# Reading a Nanobody Interface Swap by Swap: DUF4864 Domain-Containing Protein

The target was a DUF4864 domain-containing protein from an Acidimicrobiaceae bacterium; the sequence shown may be one domain of it. The binder was a nanobody, a single antibody domain with three variable loops, CDR1 to CDR3. Every structure and every binding outcome below was computed, not measured in a laboratory, so whether any of these designs really binds is unknown.

Target sequence: MAPTTNPNETVMCIEPYKTAVHERILTQIASLRDGAYEQAREHASESFKSSVDVAGFREIIESGFPFLAENQSVAFGRCRINDGTATVEVRFGEEPAITLVYFLVQSDNRWWIDGASPAVDGLADKIESS

Starting binder sequence: QVQLVESGGGLVQAGGSLRLSCAASGSVLLIYAVGWYRQAPGKERELVAAIMLYGSRTYYADSVKGRFTISRDNAKNTVYLQMNSLKPEDTAVYYCAAKLYNTDYAYWGQGTQVTVSS

Predicted complex (target, then binder):
Amino acid sequence: MAPTTNPNETVMCIEPYKTAVHERILTQIASLRDGAYEQAREHASESFKSSVDVAGFREIIESGFPFLAENQSVAFGRCRINDGTATVEVRFGEEPAITLVYFLVQSDNRWWIDGASPAVDGLADKIESS
Amino acid sequence: QVQLVESGGGLVQAGGSLRLSCAASGSVLLIYAVGWYRQAPGKERELVAAIMLYGSRTYYADSVKGRFTISRDNAKNTVYLQMNSLKPEDTAVYYCAAKLYNTDYAYWGQGTQVTVSS
């Protein structure tokens, strides 16, 4: 039984939202592994897509996050939700593992990737608490 | 590989407004977040506002919420800090800093002075 929480507070993800955000992330990764950057970008929020075109998106992945397109294990960590937004920790590979925090937003009852950042980034921590 | 240049500082009366700009050059697609920091004499540097350059997320310190707005223009590789209802306690050197997802450290500008007189 989940405890009653104050509106607008960050809480742990519950089903079906937890599965939905996990599946969105895994589907985008699968597209990246297939080299399908147009399809991968379509899993992003409208705000993210308005920020960068397909060519720019590909460059960001290849230059900053090449491990997303590599055949690495994917494990989910902490999942938090707050009023139509979510954060999900995602670990890639093993020894050393690389951890990202994915940001997601809900639109039309579906979850969309709004960005990602390194998990141990002081600036990213501040953005998450807004 | 990234250079940041702040501009827009100056002297303004309390209640006034200023807009700071942070223009980025170099490997600008690799910047995922920009923050505005400020440091007054004798005080520690503090984060004032931050923005993700992809997506929709922002941050504001409690002391500036409702008065300051951070925004970006990715076509110009520039991040702005609109500062309204300025108070003397906003007086500081303002710095922008960029985080790149392929490095562990931030790139910093040289800073711009903001002075708010009563």

Both chains are numbered sequentially from their first residue.

The target site mixed greasy and charged surface. Its helices offered F48, I60, L123 and I127 alongside the acids E59 and D121 and the base K126. Its strands added F103, the acid D114, and S117 and P118, while F65 sat in a loop. The starting binder laid Y54 (CDR2) and Y101 (CDR3) on the greasy helical patch, and paired K99 (CDR3) with D121.

Each candidate was built on the best design so far, called the template, and compared with it.

## 1. G to V at position 35

Binding to the target was examined for the G35V candidate, and the predicted result was a loss relative to the template. G35, at the end of CDR1, only grazed the target's L123, and V35 did no more. The damage appeared next door: the binder's L29 lost its packing on E59, and A33 and L47 lost theirs on L123. The bulkier valine may have nudged these neighbors out of place. The template stayed unchanged.

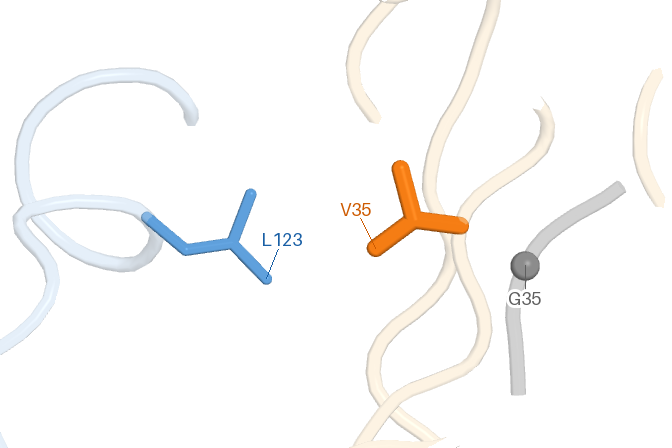
Close-up of G35V, with the old side chain in gray, the new one in orange and the target's L123 in blue. Dashes in these pictures mark polar contacts in a single prediction; the text counts only contacts that most of the models share.

## 2. L to Y at position 53

This CDR2 swap was expected to weaken binding. L53 had made slight contact with the target's S51, whereas Y53 had no lasting contact at all. Nearby, G55 lost its backbone hydrogen bond to S51, and Y59 lost its packing on I127. A large aromatic ring with nothing to rest against may have disturbed the loop. The template was kept.

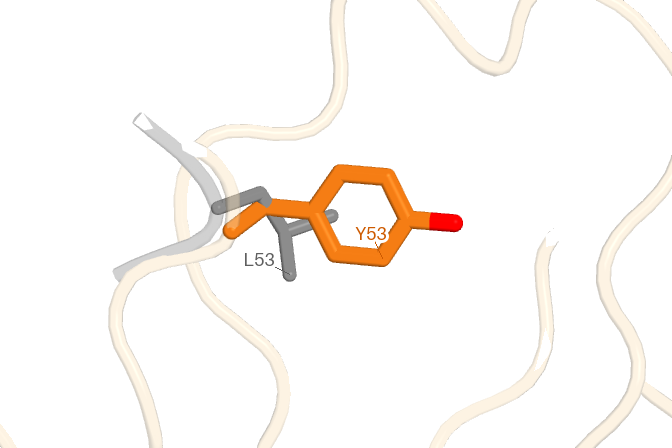
Close-up of L53Y, where no target residue lies close enough to be drawn.

## 3. L to I at position 30, Y to W at position 32, A to P at position 50

Taken together, these swaps appeared to disfavor binding by a large margin in the predictions. In the template, L30 packed on the target's S63, Y32 packed on S117 and P118 and hydrogen-bonded to D121, and A50 packed on L123 and I127. With all three changed, the model could not place the binder reliably. Proline's rigidity may have strained CDR2, but the swaps were not tested apart. The template stood.

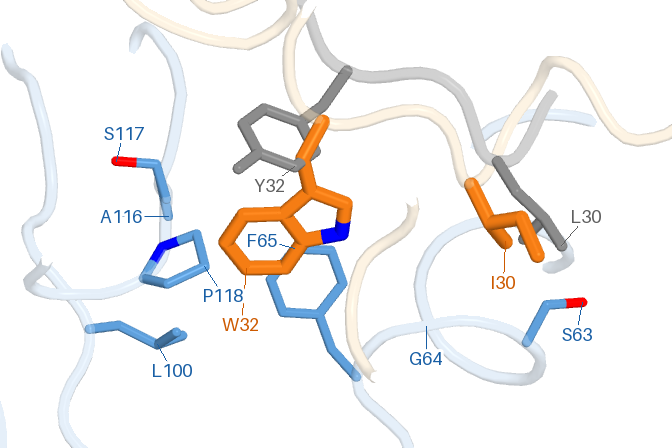
Close-up of Y32W and L30I, with the target's S63, G64, F65, L100, A116, S117 and P118.

## 4. Y to Q at position 32, V to S at position 34, N to Q at position 102

The predicted effect of this trio on binding was strongly unfavorable. Y32 again gave up its place on the target's S117 and P118 and its bond to D121. V34 had made no steady contact, and N102 had only brushed S63. No trustworthy pose emerged for the candidate. Polar glutamine may suit the greasy face of P118 poorly, though the result belongs to the trio as a whole. Nothing was carried forward.

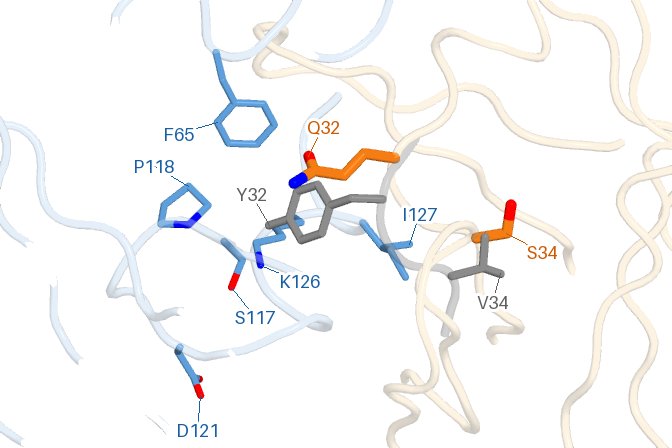
Close-up of Y32Q and V34S, with the target's F65, S117, P118, D121, K126 and I127.

## 5. G to H at position 55, T to L at position 58

For the binder carrying both CDR2 swaps, the predicted association with the target was heavily disfavored relative to the template. G55 had used its backbone to hydrogen-bond to S47 and S51 of the target, and T58 had used its own to reach S130. With H55 and L58, the binder could not be docked with any certainty. A bulky side chain where glycine came so close may have blocked the approach, but L58 was changed too. The template remained.

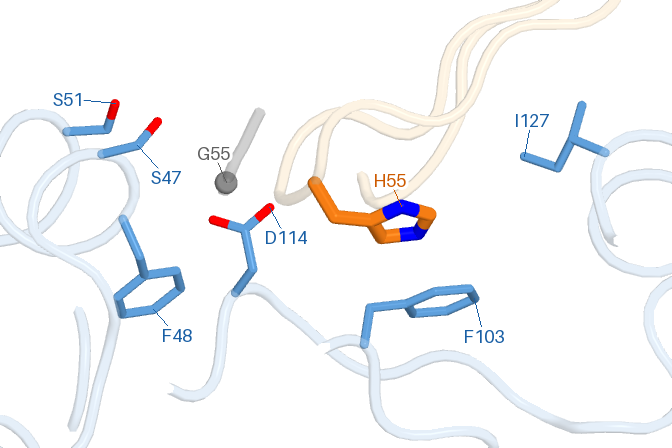
Close-up of G55H, with the target's S47, F48, S51, F103, D114 and I127.

## 6. L to I at position 30, Y to L at position 54, Y to R at position 101

Together these swaps made predicted binding much weaker. Y54 had packed on the target's F48, S51, V52 and I60, Y101 on I60 and F65, and L30 on S63. The new side chains gave no pose that could be relied on. Putting arginine's charge against I60 and F65 is a plausible fault, yet the loss of Y54 could matter as much. The template was retained.

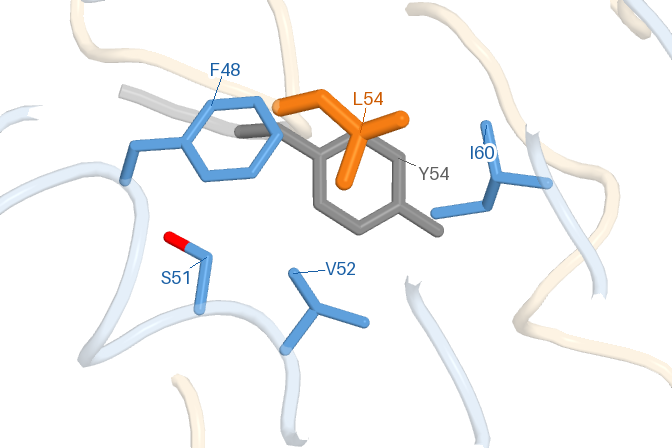
Close-up of Y54L, with the target's F48, S51, V52 and I60.

## 7. S to A at position 56, Y to Q at position 59

Binding was examined for the S56A and Y59Q candidate, and the predicted result was a large loss relative to the template. S56 (CDR2) had hydrogen-bonded to the target's D114 through both its backbone and its side chain, while Y59 had packed on K126 and I127. The candidate's placement was too uncertain to read. Alanine has no hydroxyl to offer D114, which may be part of the cause; Q59 could be the rest. The template was unaltered.

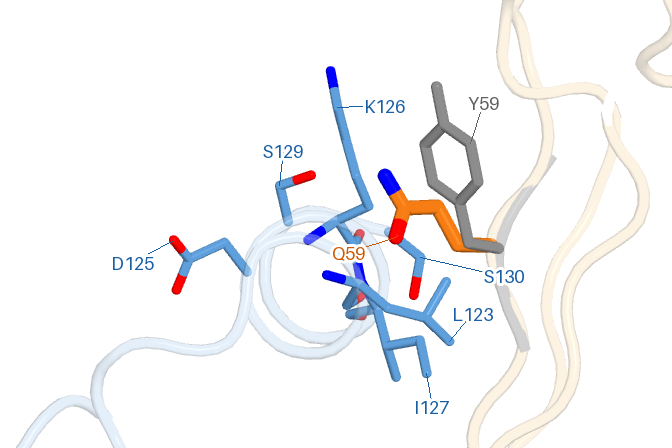
Close-up of Y59Q, laid onto the earlier design's pose, with the target's L123, D125, K126, I127, S129 and S130.

## 8. Y to L at position 32, Y to W at position 54

This pair was expected to weaken binding severely. Y32 had contacted the target's S117, P118 and D121, and Y54 had covered F48, S51, V52 and I60. With both replaced, the predicted pose could not be trusted. Tryptophan is larger than tyrosine and may not have fitted the surface Y54 occupied, but L32 came with it, so the blame stays shared. The template carried on.

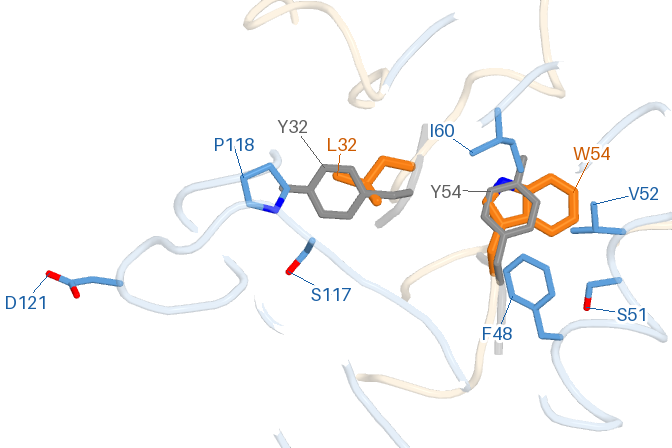
Close-up of Y54W and Y32L, with the target's F48, S51, V52, I60, S117, P118 and D121.

## 9. V to T at position 28, T to R at position 58

Taken together, these swaps appeared to favor binding in the predictions, and both became part of the new template. The contacts do not explain why. Position 28 (CDR1) had no steady contact before or after. T58 lost its backbone hydrogen bond to the target's S130, and R58 only skimmed I127. Elsewhere, R57 lost a side-chain hydrogen bond to the backbone of E128, and Y101 lost its packing on I60.

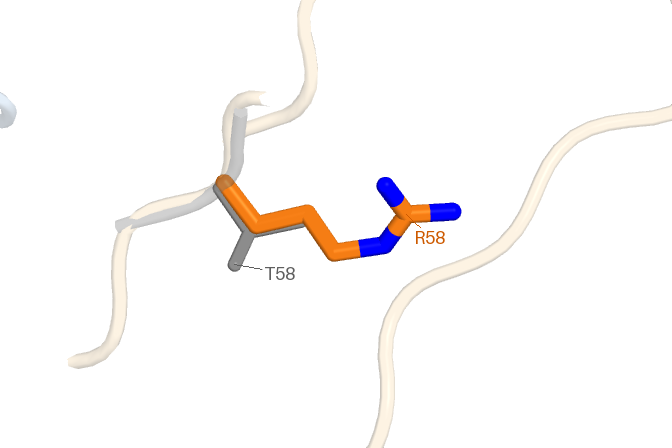
Close-up of T58R, where no target residue lies close enough to be drawn.

## 10. Y to D at position 101

The predicted effect of this single swap on binding was strongly unfavorable. In the new template, Y101 (CDR3) packed on the target's F65, F67, L100 and P118, an almost wholly greasy setting. With D101 the model lost its confident placement of the binder. A small, charged side chain is a poor replacement for an aromatic ring there, which probably accounts for the loss. Y101 stayed in the template.

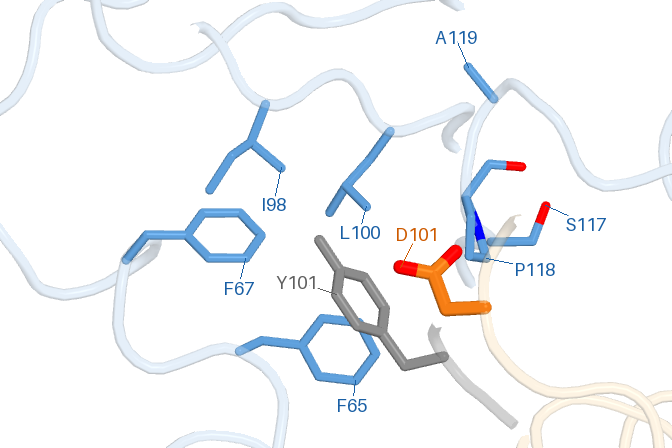
Close-up of Y101D, laid onto the earlier design's pose, with the target's F65, F67, I98, L100, S117, P118 and A119.

## 11. R to S at position 58, Y to W at position 59

For the binder carrying these CDR2 swaps, the predicted association with the target was on par with the template. S58 touched S130 lightly, where R58 had touched I127. W59 kept Y59's packing on K126 and I127 and added a side-chain hydrogen bond to the backbone of K126. L29 also gained packing on G56, and Y101 on I60. Trading one aromatic ring for another probably preserved the main contact. Neither swap was adopted.

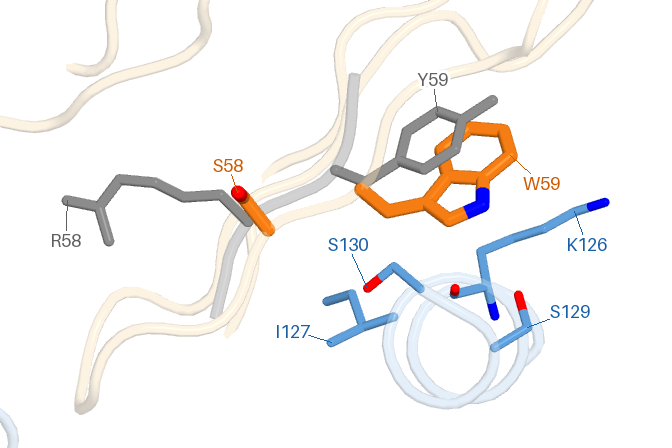
Close-up of Y59W and R58S, with the target's K126, I127, S129 and S130.

## 12. Y to M at position 32

This swap, tested alone, made predicted binding stronger, and M32 joined the template. Y32 had packed on the target's S117 and P118 and hydrogen-bonded to D121; M32 kept only the packing on S117. In exchange, L29 gained packing on G56 and Y101 gained I60, while M52 lost F103. Methionine's flexible, greasy side chain may have let the neighboring loops settle better, even at the cost of a hydrogen bond.

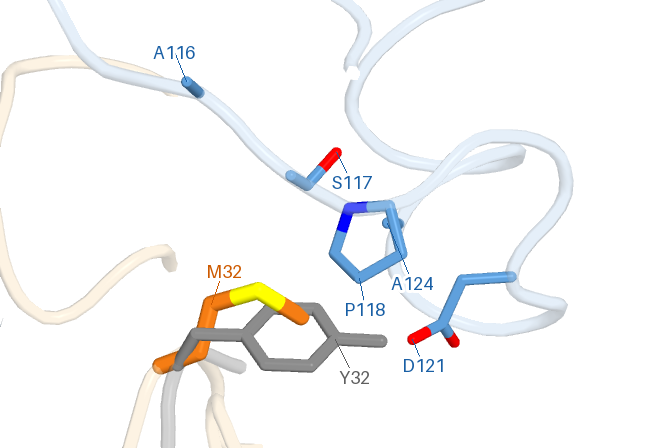
Close-up of Y32M, with the target's A116, S117, P118, D121 and A124.

## 13. A to L at position 50

Binding was examined for the A50L candidate, and the predicted result was a large loss relative to the template. A50 (CDR2) had packed on the target's L123 and I127. Leucine is also greasy, yet no dependable pose was found with it. On this template, the extra bulk may have crowded a tight spot. A50 was kept.

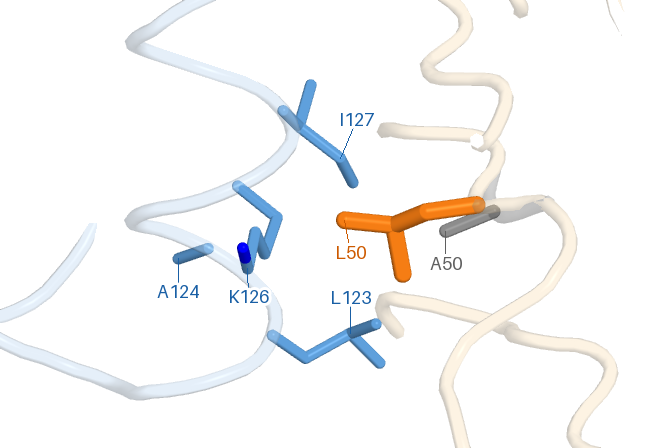
Close-up of A50L, laid onto the earlier design's pose, with the target's L123, A124, K126 and I127.

## 14. L to K at position 29, L to F at position 30, A to G at position 33

These three CDR1 swaps were expected to weaken binding. L29 had packed on the target's G56, E59 and I60; K29 kept only E59, now with a salt bridge. F30 still packed on S63, as L30 had. G33 scarcely met L123, where A33 had packed. The new charge pair may not have repaid the greasy contact lost at I60, although the three swaps cannot be separated. The template held.

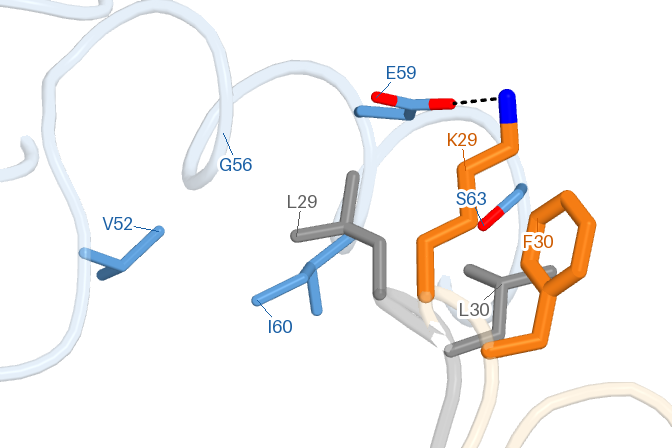
Close-up of L29K and L30F, with the target's V52, G56, E59, I60 and S63.

## 15. M to Y at position 32, K to E at position 99

Taken together, these swaps appeared to disfavor binding strongly in the predictions. Y32 packed on the target's S117, P118 and A124. K99 had held a salt bridge with D121; E99 packed on G122 and L123 instead, with a side-chain hydrogen bond to the backbone of L123. Y37 gained L123, M52 gained F103 and R57 gained T85, while L29 lost G56. An acid in place of a base near D121 would repel it, a likely contributor. M32 and K99 remained in the template.

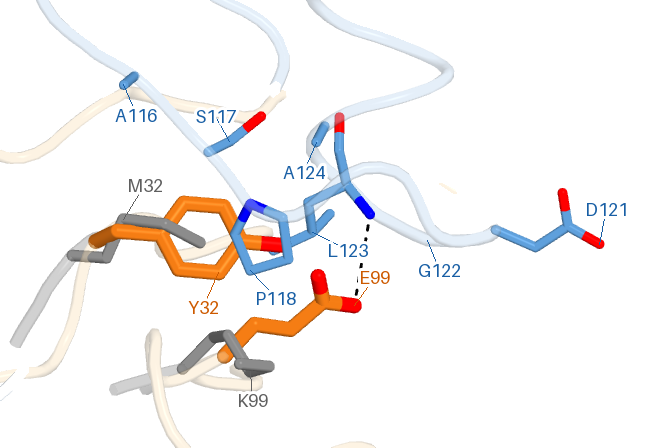
Close-up of M32Y and K99E, with the target's A116, S117, P118, D121, G122, L123 and A124.

## 16. L to I at position 29, R to E at position 57

The predicted effect of this pair on binding was strongly unfavorable. I29 kept the target's G56 and E59 but lost I60. R57 (CDR2) had packed on F103 and I127, and E57 kept only F103. The whole binder shifted: Y37 picked up E128 and L47 picked up A124, while A33 lost L123. A negative charge near the target's D114 may have pushed the loop away, though I29 was not ruled out. The template did not change.

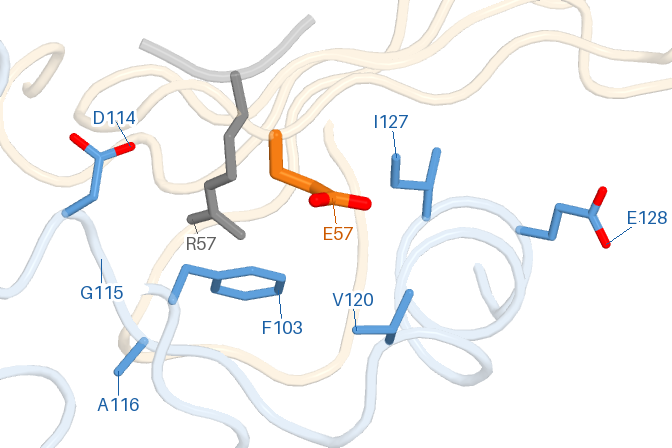
Close-up of R57E, with the target's F103, D114, G115, A116, V120, I127 and E128.

## 17. A to L at position 50, L to T at position 53, N to S at position 102

For the binder carrying all three swaps, the predicted association with the target was favored over the template, and all three were carried forward. The swapped residues did little themselves: L50 just met L123, T53 just met S51, and S102 lay lightly against S63 and G64. The gains lay elsewhere, with M52 packing on F103, and R57 packing on T85 and hydrogen-bonding through its side chain to the backbone of A86. A33 lost L123. Since A50L had failed alone, its partners probably made it tolerable, but which one mattered is unknown.

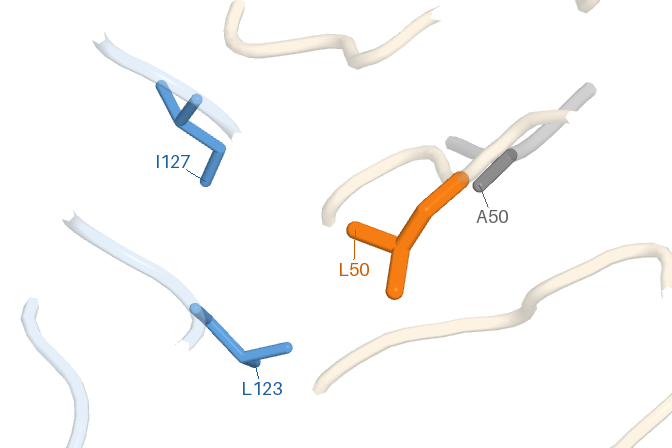
Close-up of A50L, with the target's L123 and I127.

## 18. L to T at position 100, D to N at position 104, Y to K at position 105

Together these CDR3 swaps made predicted binding weaker. None of the three positions had steady contact with the target before or after, yet the binder moved. Y37, L50 and K99 gained packing on I127, while M32 lost P118, L47 lost K126 and M52 lost F103. The swaps may have altered the shape of CDR3, but the contacts do not settle it. The template was left as it was.

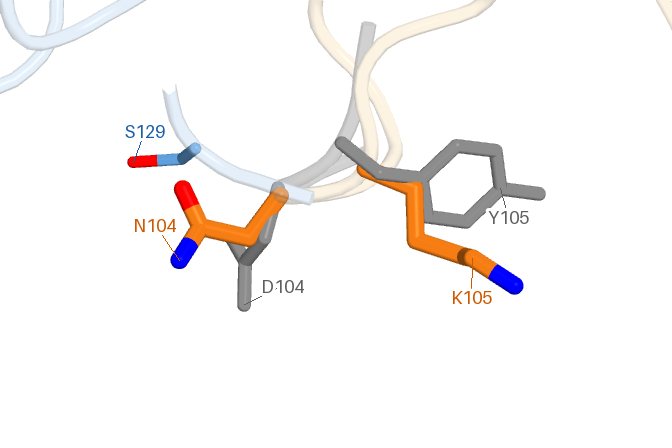
Close-up of D104N and Y105K, with the target's S129.

## The best design

The best design was therefore the template from candidate 17, carrying V28T, Y32M, A50L, L53T, T58R and N102S. It was predicted to bind far better than the starting binder, with a confidently modelled interface.

Final binder sequence: QVQLVESGGGLVQAGGSLRLSCAASGSTLLIMAVGWYRQAPGKERELVALIMTYGSRRYYADSVKGRFTISRDNAKNTVYLQMNSLKPEDTAVYYCAAKLYSTDYAYWGQGTQVTVSS

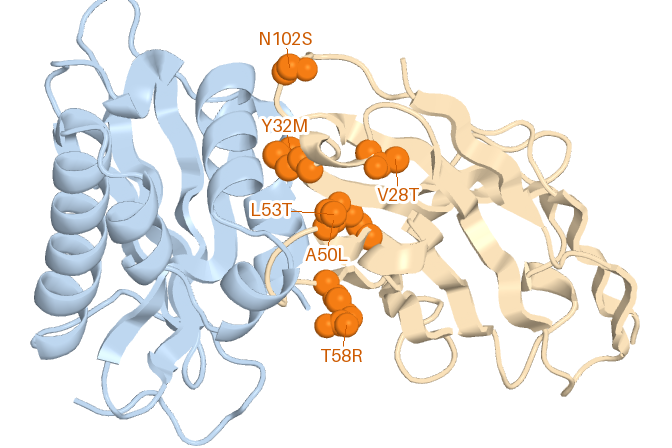
The whole final complex, with the target in pale blue, the binder in pale orange and the side chains that differ from the start as orange spheres.

## What this target wants from a binder

The predictions favor an aromatic side chain at 101, against the target's I60 and F65: aspartate failed there on its own, and arginine failed in company. They also favor tyrosine at 54, over F48, V52 and I60, though leucine and tryptophan were tried only alongside other swaps. An aromatic at 59 looks suitable beside K126, since tryptophan held parity in a pair.

At 32, near S117 and P118, methionine was predicted to beat tyrosine in a direct test; tryptophan, glutamine and leucine fared badly, but only in combinations. At 29, leucine remains the safest choice against G56, E59 and I60, with lysine and isoleucine both tested in losing groups.

Charge should answer charge. The predictions favor a base at 99 facing D121 and at 57 near D114, and warn against acids at both, with the caution that each acid arrived with a second swap. Serine at 56 also serves D114, and glycine at 55 leaves its backbone free to reach S47; their replacements failed only in pairs.

Bulk deserves care. Valine at 35 and tyrosine at 53 were each predicted to hurt alone, and leucine at 50 helped only together with T53 and S102. Finally, residues that do not touch the target, such as those at 100, 104 and 105, should not be assumed free to change.